The target is an Aspergillus phospholipase/carboxylesterase.

Target sequence: MPGSKPYPAPLVIAPQRSDRHTHTLILLHGRGSNGERFGQVFLESTHIARRLPTVKFVFPTARKRRSTVLKRIPINQWFDNYSLEDPNTRTDLQVDGLEESIFVLRGLIDEEARLLNGEYSRVIIGGLSQGCATSVLCLLGGFPEDGEIKQLGGFIGMSGWLPFQREISRLLGSSKDESVTDDDDPFSHDDEDGEDVPGHVQAINHIRDILDLSAL

Starting nanobody, numbered sequentially rather than by an antibody scheme: QVQLQESGGGLVQAGGSLRLSCAASGTISGFNLTGWYRQAPGKEREFVATIMDNGSIYYADSVKGRFTISRDNAKNTVYLQMNSLKPEDTAVYYCAVFLVAPFGRAGDRLYWGQGTQVTVSS

Computed backbone of the complex, before any changes:
């Protein structure tokens, strides 16, 4: 699989109640930070560990990748961007990082679910800035096909965006009721993936294709 | 909105020294990096040195041991001390501030100064 280089160990904060682990939050930091810095600030500013004493917190750290925007400084980032101002520019540069980082994130989700008796609904994910972008794409893309549906417990997004938003929005707005009175409807005949497929399924399958997952 | 003002550029003989200053105005909070970049005629802008909000410092290999970045938080100013200057250091030097998810905005921001010319004569 792409991006098999080891990632730094996450910061892990055990539940305050040592006798009870009911949920896990996995939260991804922003570009240039790391799990330790982000986790410390998050917990200190929100006090959420005391308010949710049965929750475990996991703050992974992205591996170093050269930043195009910062003129190739190697920094901890989940994926590279060409432009901060227009995330739709050169989205091809984002694919390798997103695929690799989301593969790692899925592994963390799987491990935490295993620790919670296989209950994926007790695992919540999210993040800040590009960490939010990475985690929301993971949420929407889902897991490799294995015959079981894995439904996460929730999502916490902070100052993020949706990668590939322009294309995803286009697919969501596509209409099966777009009637074509012309006998030669090239889109109906030429698009195996789009034939009678709802826009939301087309959007999800586009994300899955980017993440090297099979279509639903 | 962050505004950056560079100063301290000029003409200097090879082997000489200059100190650049980057005074910032506006709100700088959260995770950030402030750094120096340079652009010689006909070349792409390249990284020189950066200092992060936590004090971590990185240098480009071409300037290690000759350039020192530092910060005065009270004056909201970052400095680049350039010693043992070479003609190859001739460029416009830019200050930049990178902010992770600045207040009230989605996404990260990168702000640039207008630049200051450094010319090193042989």
């Amino acid at each position: 699989m792409p991006g098999s280089k080891p990632y730094p160990a996450p910061l892990v904060i055990a539940p305050q109640r040592s006798d009870r682990h009911t949920h896990t939050l996995i939260l991804l930091h922003g570009r240039g930070s790391n799990g330790e810095r982000f986790g410390q600030v998050f917990l200190e500013s929100t006090h959420i560990a005391r308010r949710l004493p049965t929750v475990k917190f996991v703050f992974p750290t992205a591996r170093k990748r050269r930043s195009t925007v910062l003129k190739r400084i190697p920094i901890n980032q989940w994926f590279d961007n060409y432009s901060l101002e227009d995330p739709n520019t050169r989205t091809d540069l984002q694919v390798d990082g997103l695929e690799e980082s989301i593969f790692v994130l899925r592994g963390l989700i799987d491990e935490e679910a295993r620790l919670l008796n296989g209950e994926y609904s007790r695992v919540i994910i999210g993040g800040l800035s590009q960490g939010c972008a990475t985690s929301v794409l993971c949420l929407l893309g889902g897991f490799p096909e294995d015959g079981e549906i894995k439904q996460l417990g929730g999502f916490i997004g902070m100052s993020g965006w949706l990668p590939f938003q322009r294309e995803i929005s286009r697919l969501l707005g596509s209409s099966k009721d777009e009637s074509v009175t012309d006998d030669d409807d090239p889109f109906s005949h030429d698009d195996e993936d789009g034939e009678d497929v709802p826009g939301h399924v087309q959007a999800i399958n586009h994300i899955r294709d980017i993440l090297d997952l099979s279509a639903l | 909105q962050v505004q950056l003002q560079e100063s301290g550029g000029g003409l200097v003989q090879a082997g000489g020294s200059l100190r650049l200053s980057c005074a910032a105005s506006g709100t700088i909070s959260g995770f950030n990096l402030t750094g120096w970049y340079r652009q010689a005629p006909g070349k792409e802008r390249e990284f020189v040195a950066t200092i992060m909000d936590n004090g971590s410092i990185y240098y480009a290999d071409s300037v290690k041991g000759r350039f020192t970045i530092s910060r005065d938080n009270a004056k909201n100013t970052v400095y680049l001390q350039m010693n043992s200057l070479k003609p190859e250091d001739t460029a416009v030097y830019y200050c930049a501030v990178f902010l992770v998810a600045p207040f009230g905005r989605a996404g990260d921001r990168l702000y640039w100064g207008q630049g200051t010319q450094v010319t090193v004569s042989s």

All structures and binding outcomes here were computed, not measured.

The first variant combined M52Y, D53E and V100I, and predicted affinity increased. In CDR2, Met52 had made no lasting contact, whereas Tyr52 lay against target Ile73 and hydrogen-bonded to the Pro74 backbone. In CDR3, Ile100 reached target Gly32 and Ser33, where valine had touched Gly30. These gains presumably outweighed losses that included Asp53's salt bridge to target Arg37. This variant became the baseline.

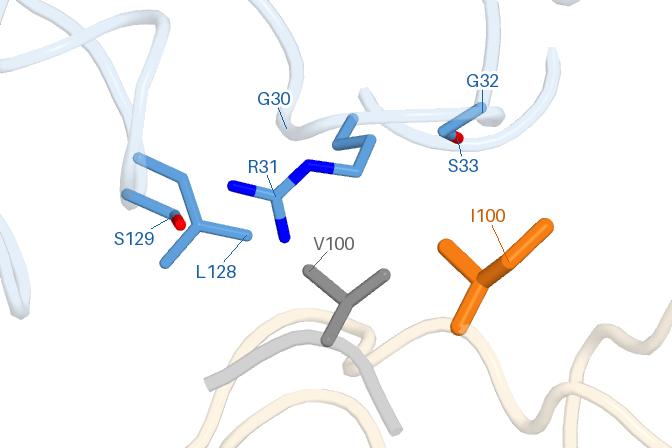
V100I, with the old side chain in gray, the new one in orange, and target residues including Gly30, Gly32 and Ser33 in blue. In every panel, a dashed line is a polar contact in that particular model; the text counts only contacts that most of the models share.

Y52R with I100A was predicted to weaken binding. Arg52 kept the backbone hydrogen bond but left target Ile73 and put its positive charge beside target Lys64, a likely source of repulsion. Ala100 only grazed the target's Arg31 and Ser33. The baseline stayed.

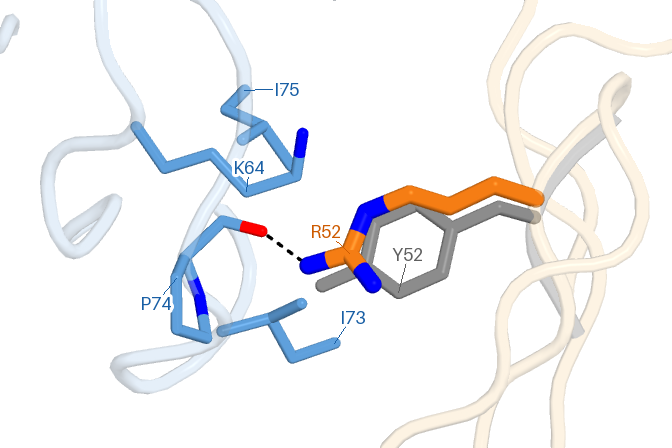
Y52R near target Lys64, Ile73, Pro74 and Ile75.

Predicted affinity also decreased with L33T and L110I. In CDR1, Thr33 met target Ile73, where leucine had only brushed Ile75. In CDR3, Ile110 kept target Leu70 and added Val69 and Leu84. Framework Tyr37 lost target Ile73, but otherwise the contacts offered little explanation for the decline.

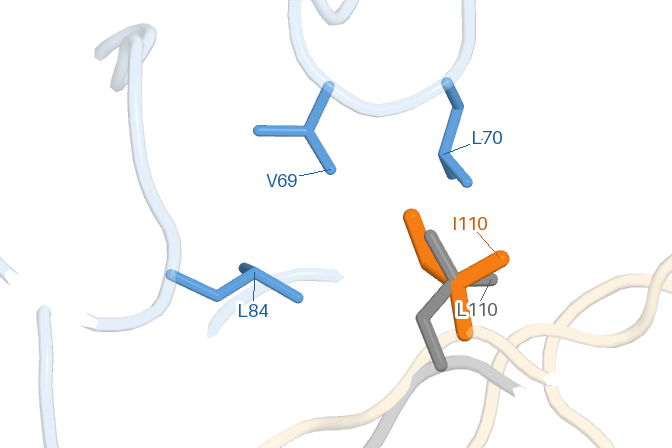
L110I beside target Val69, Leu70 and Leu84.

L33I plus F103L was predicted to strengthen binding. Ile33 settled against target Ile75, suggesting that its branched, nonpolar shape fitted better than leucine's. In CDR3, Leu103 kept the target's helical Val41 and Phe42 but gave up phenylalanine's contacts with Ser45, Thr46 and Met158. Broad coverage there was apparently dispensable, though neither substitution could be credited alone. Both were carried forward.

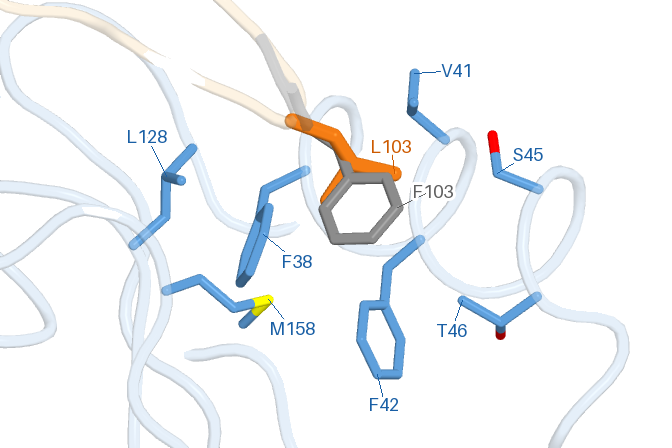
F103L among target Val41, Phe42, Ser45, Thr46 and Met158.

F31Y, G104R and G107N together left predicted affinity essentially unchanged. In CDR1, Tyr31 stayed on target Arg37, added Ser33 and hydrogen-bonded to Asn34. In CDR3, Arg104 lost glycine's backbone hydrogen bond to target Ser159, and position 107 remained out of contact. Gains and losses may have cancelled, and the baseline was retained.

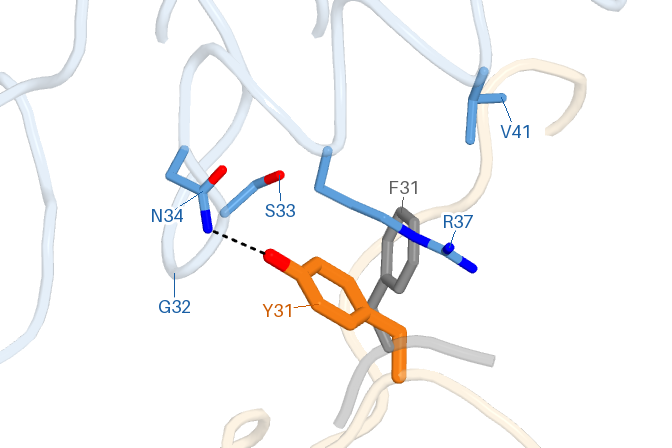
F31Y near target Ser33, Asn34 and Arg37.

With E53L and P102T, predicted affinity increased. Glu53 had been hydrogen-bonding to target Asn34, while Leu53 rested on Ser33 and Arg37. Arginine's carbon stem offers a nonpolar surface, which may explain why leucine suited this charged neighbor. In CDR3, Thr102 gave up proline's contact with target Val41 and merely skimmed Leu128. Elsewhere, binder Tyr52 gained target Lys64 and binder Asp108 gained target Leu84. This became the new baseline.

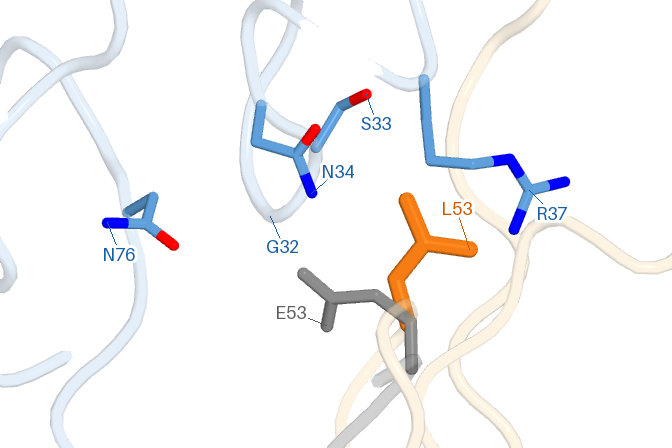
E53L beside target Ser33, Asn34 and Arg37.

Pairing Y52I with L53Y was predicted to weaken binding. Tyr53 kept leucine's contacts and added hydrogen bonds to target Asn34 and the Gly32 backbone. Ile52, however, lost tyrosine's whole hold on target Lys64, Pro74 and Ile75, including the backbone hydrogen bond. That loss probably dominated, as isoleucine has neither the reach nor the hydroxyl.

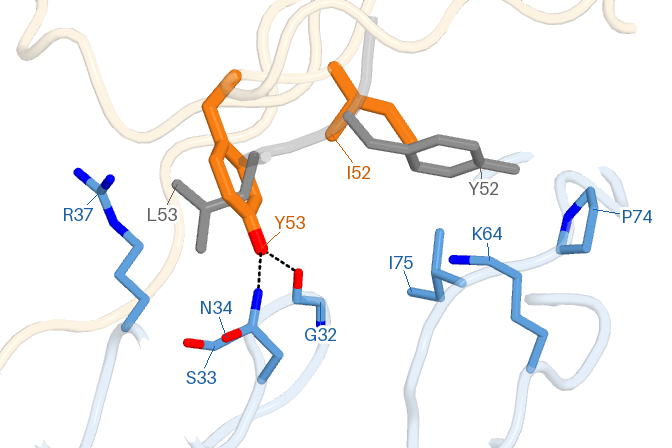
L53Y and Y52I with target Gly32, Asn34, Arg37, Lys64, Pro74 and Ile75.

L53Q and F98W decreased predicted affinity. Gln53 hydrogen-bonded to target Arg37 but left Ser33. In CDR3, Phe98 had lain against target Arg31, Leu70 and Leu84, and Trp98 traded Leu84 for Gly32 and Ile75. Binder Phe31 also came off target Arg37 and Val41, so the larger ring may have disturbed the surrounding fit.

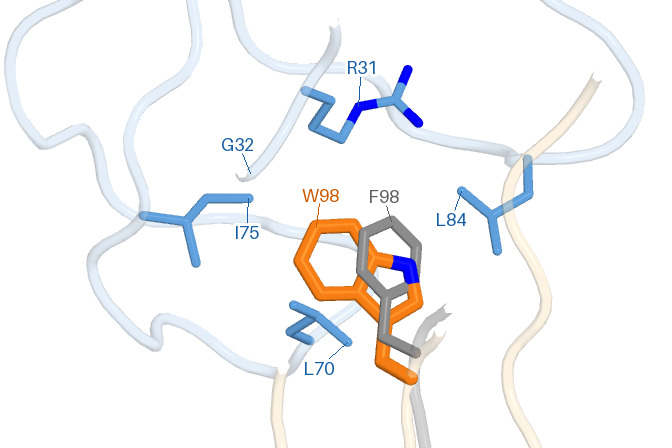
F98W among target Arg31, Gly32, Leu70, Ile75 and Leu84.

For L53N with D108T, predicted affinity decreased sharply. Asn53 held neither of leucine's partners, target Ser33 and Arg37. In CDR3, Asp108 had formed a salt bridge with target Arg31 and rested on Leu84, but the neutral Thr108 hardly reached either. Losing the charge pair was a plausible major cause, although two sites were disrupted at once.

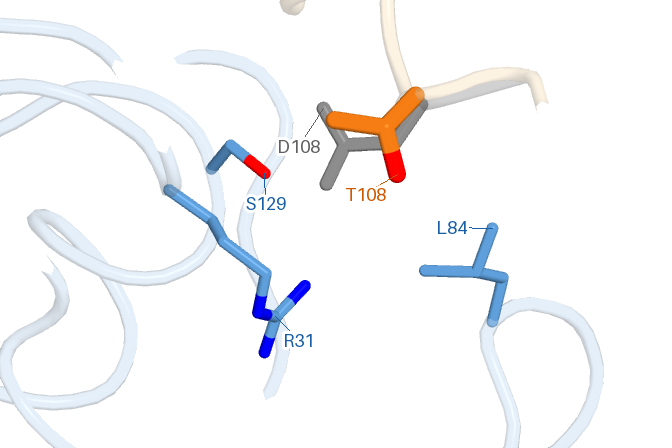
D108T near target Arg31, Leu84 and Ser129.

The combination of L53D, I100G and G104R made no clear difference to predicted affinity. Asp53 replaced leucine's packing with a salt bridge to target Arg37. Gly100 lost target Gly32 and Ser33, but binder Phe31 picked up both, perhaps compensating. Position 104 made no stable contact before or after. The baseline was kept.

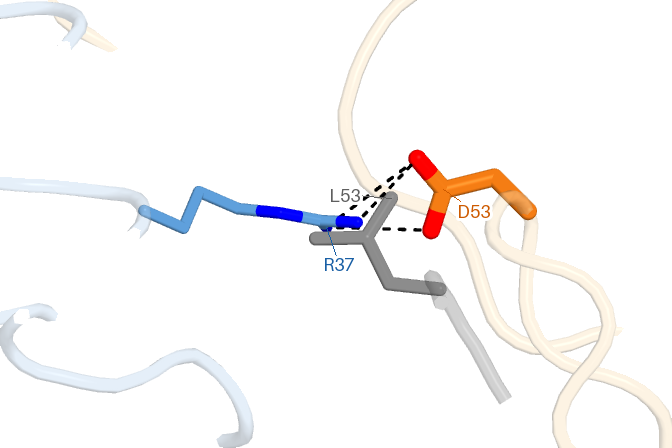
L53D beside target Arg37, with the old binder overlaid on the new pose.

Predicted affinity held about level with N54S, L103Y and R109G. Tyr103 kept target Phe42 and spread onto Ser45, Thr46 and Met158, much as the original phenylalanine had, with no evident net benefit. Positions 54 in CDR2 and 109 in CDR3 were marginal to the interface with either side chain. None of the three was adopted.

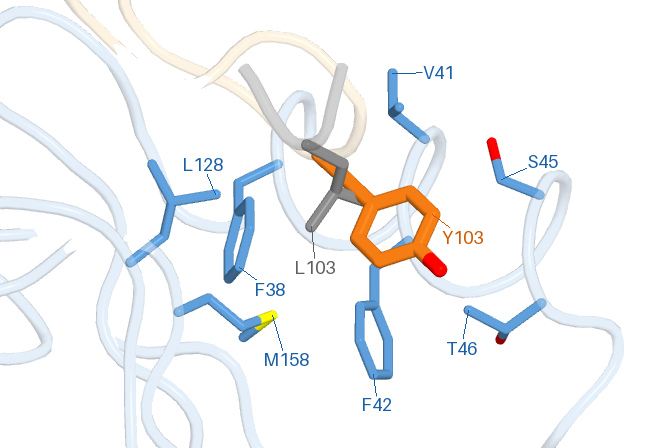
L103Y among target Phe42, Ser45, Thr46 and Met158.

Y58Q, T102R and L103A were together predicted to weaken binding. In CDR2, Gln58 still rested on target Pro74 as tyrosine had, and Arg102, like threonine, made only glancing contact. The clearest loss was target Phe42, which Ala103 no longer reached, suggesting that this hydrophobic patch needed more than a methyl group.

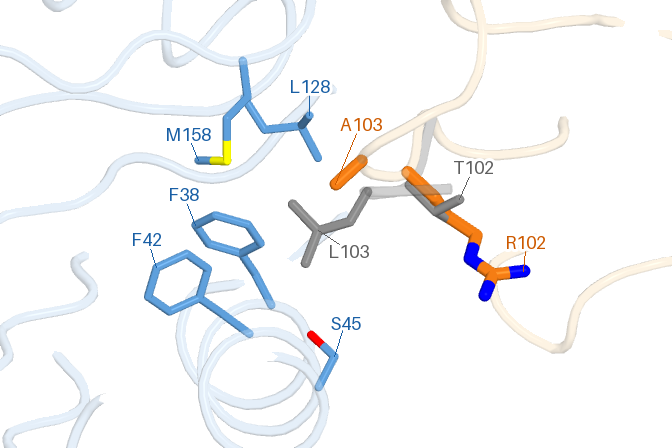
L103A and T102R near target Phe38, Phe42, Leu128 and Met158.

F31Y with T102W was predicted to bind about as well as the baseline, which stayed in place. Tyr31 kept target Arg37 and exchanged Val41 for packing and a hydrogen bond at Ser33. Despite its size, Trp102 only brushed target Val41 and Leu128, so the extra bulk apparently found little to grip.

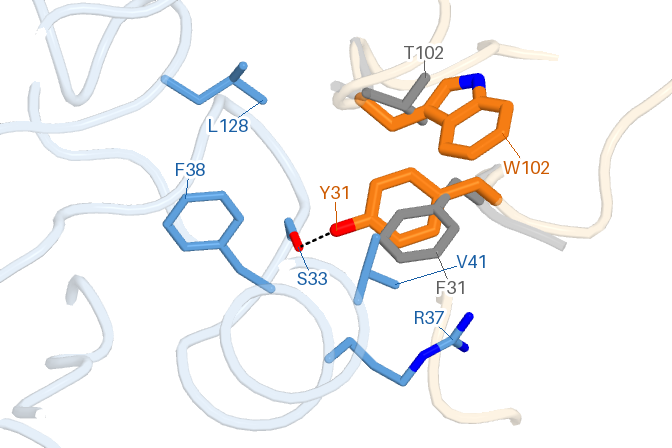
F31Y and T102W near target Ser33, Arg37, Val41 and Leu128.

Predicted affinity decreased with G30P in CDR1 and N54P in CDR2. The original residues had only skimmed target Arg37 and Asn34, respectively, and neither proline made a lasting contact. Proline restricts the backbone, so the cost may have come from loop shape. Consistent with that, binder Tyr52 lost its hydrogen bond to target Pro74 and shifted to Gly32.

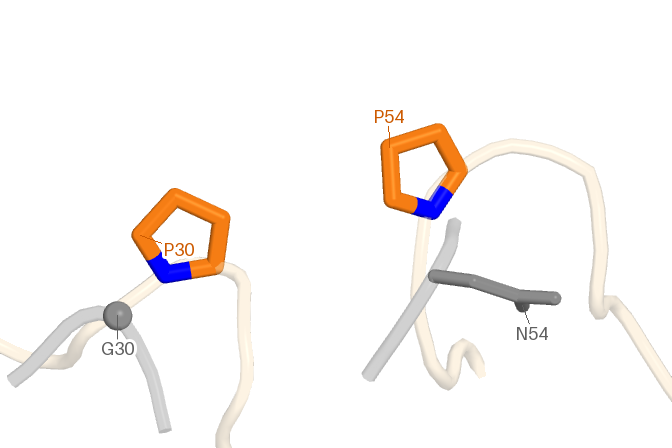
N54P and G30P, with the old binder overlaid on the new pose and no target residue close enough to draw.

I33V with F98V was predicted to weaken binding substantially. Val33 touched target Ile75 instead of Gly32. Val98 kept target Leu70 but lost Arg31 and Leu84, probably leaving a gap where the aromatic ring had been.

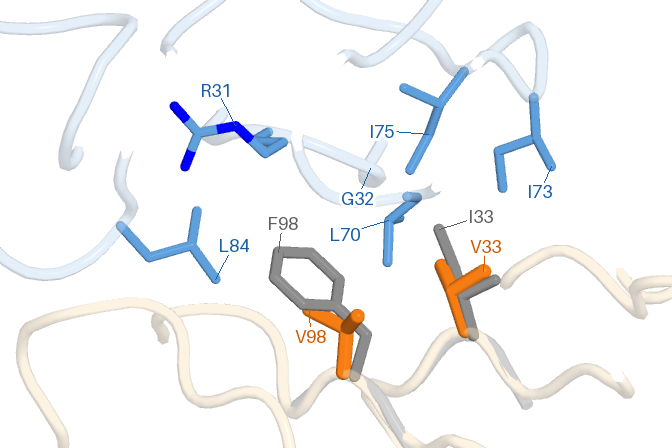
F98V and I33V among target Arg31, Gly32, Leu70, Ile75 and Leu84.

The best design overall was therefore the baseline established by E53L and P102T. Relative to the start it carried L33I, M52Y, D53L, V100I, P102T and F103L. Its predicted affinity was much higher, and its interface was modelled with confidence.

Its sequence: QVQLQESGGGLVQAGGSLRLSCAASGTISGFNITGWYRQAPGKEREFVATIYLNGSIYYADSVKGRFTISRDNAKNTVYLQMNSLKPEDTAVYYCAVFLIATLGRAGDRLYWGQGTQVTVSS

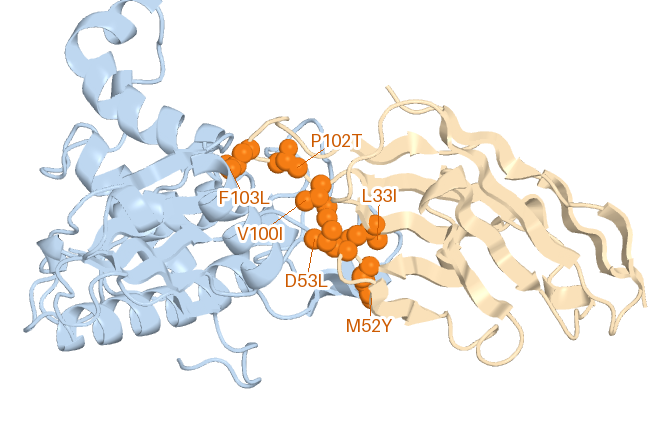
The final complex, with the target in pale blue, the binder in pale orange and side chains that differ from the start as orange spheres.

Since substitutions always came in groups, the preferences at single positions are inferences. The predictions favor a binder with Phe98 spanning target Arg31, Leu70 and Leu84, Asp108 pairing with target Arg31, and Tyr52 lying along target Lys64, Pro74 and Ile75 with a backbone hydrogen bond. Framework Tyr37, Phe47 and Trp112, together with binder Thr50 and Leu110, covered the target's Leu70 to Ile73 stretch.

Around that core, the predictions favor isoleucine at binder position 33, phenylalanine or tyrosine at 31, and leucine or an aromatic ring at 103 against target Phe42. Facing target Arg37, position 53 did well with leucine, and aspartate was tolerated. Isoleucine at 100 covered target Gly32 and Ser33, though a variant with glycine there held level. Extra bulk at 102 or 104 brought no predicted gain.

They argue against a positive charge or short aliphatic side chain at 52, resizing Phe98, removing the acid at 108, shrinking 103 to alanine, and putting prolines at 30 and 54.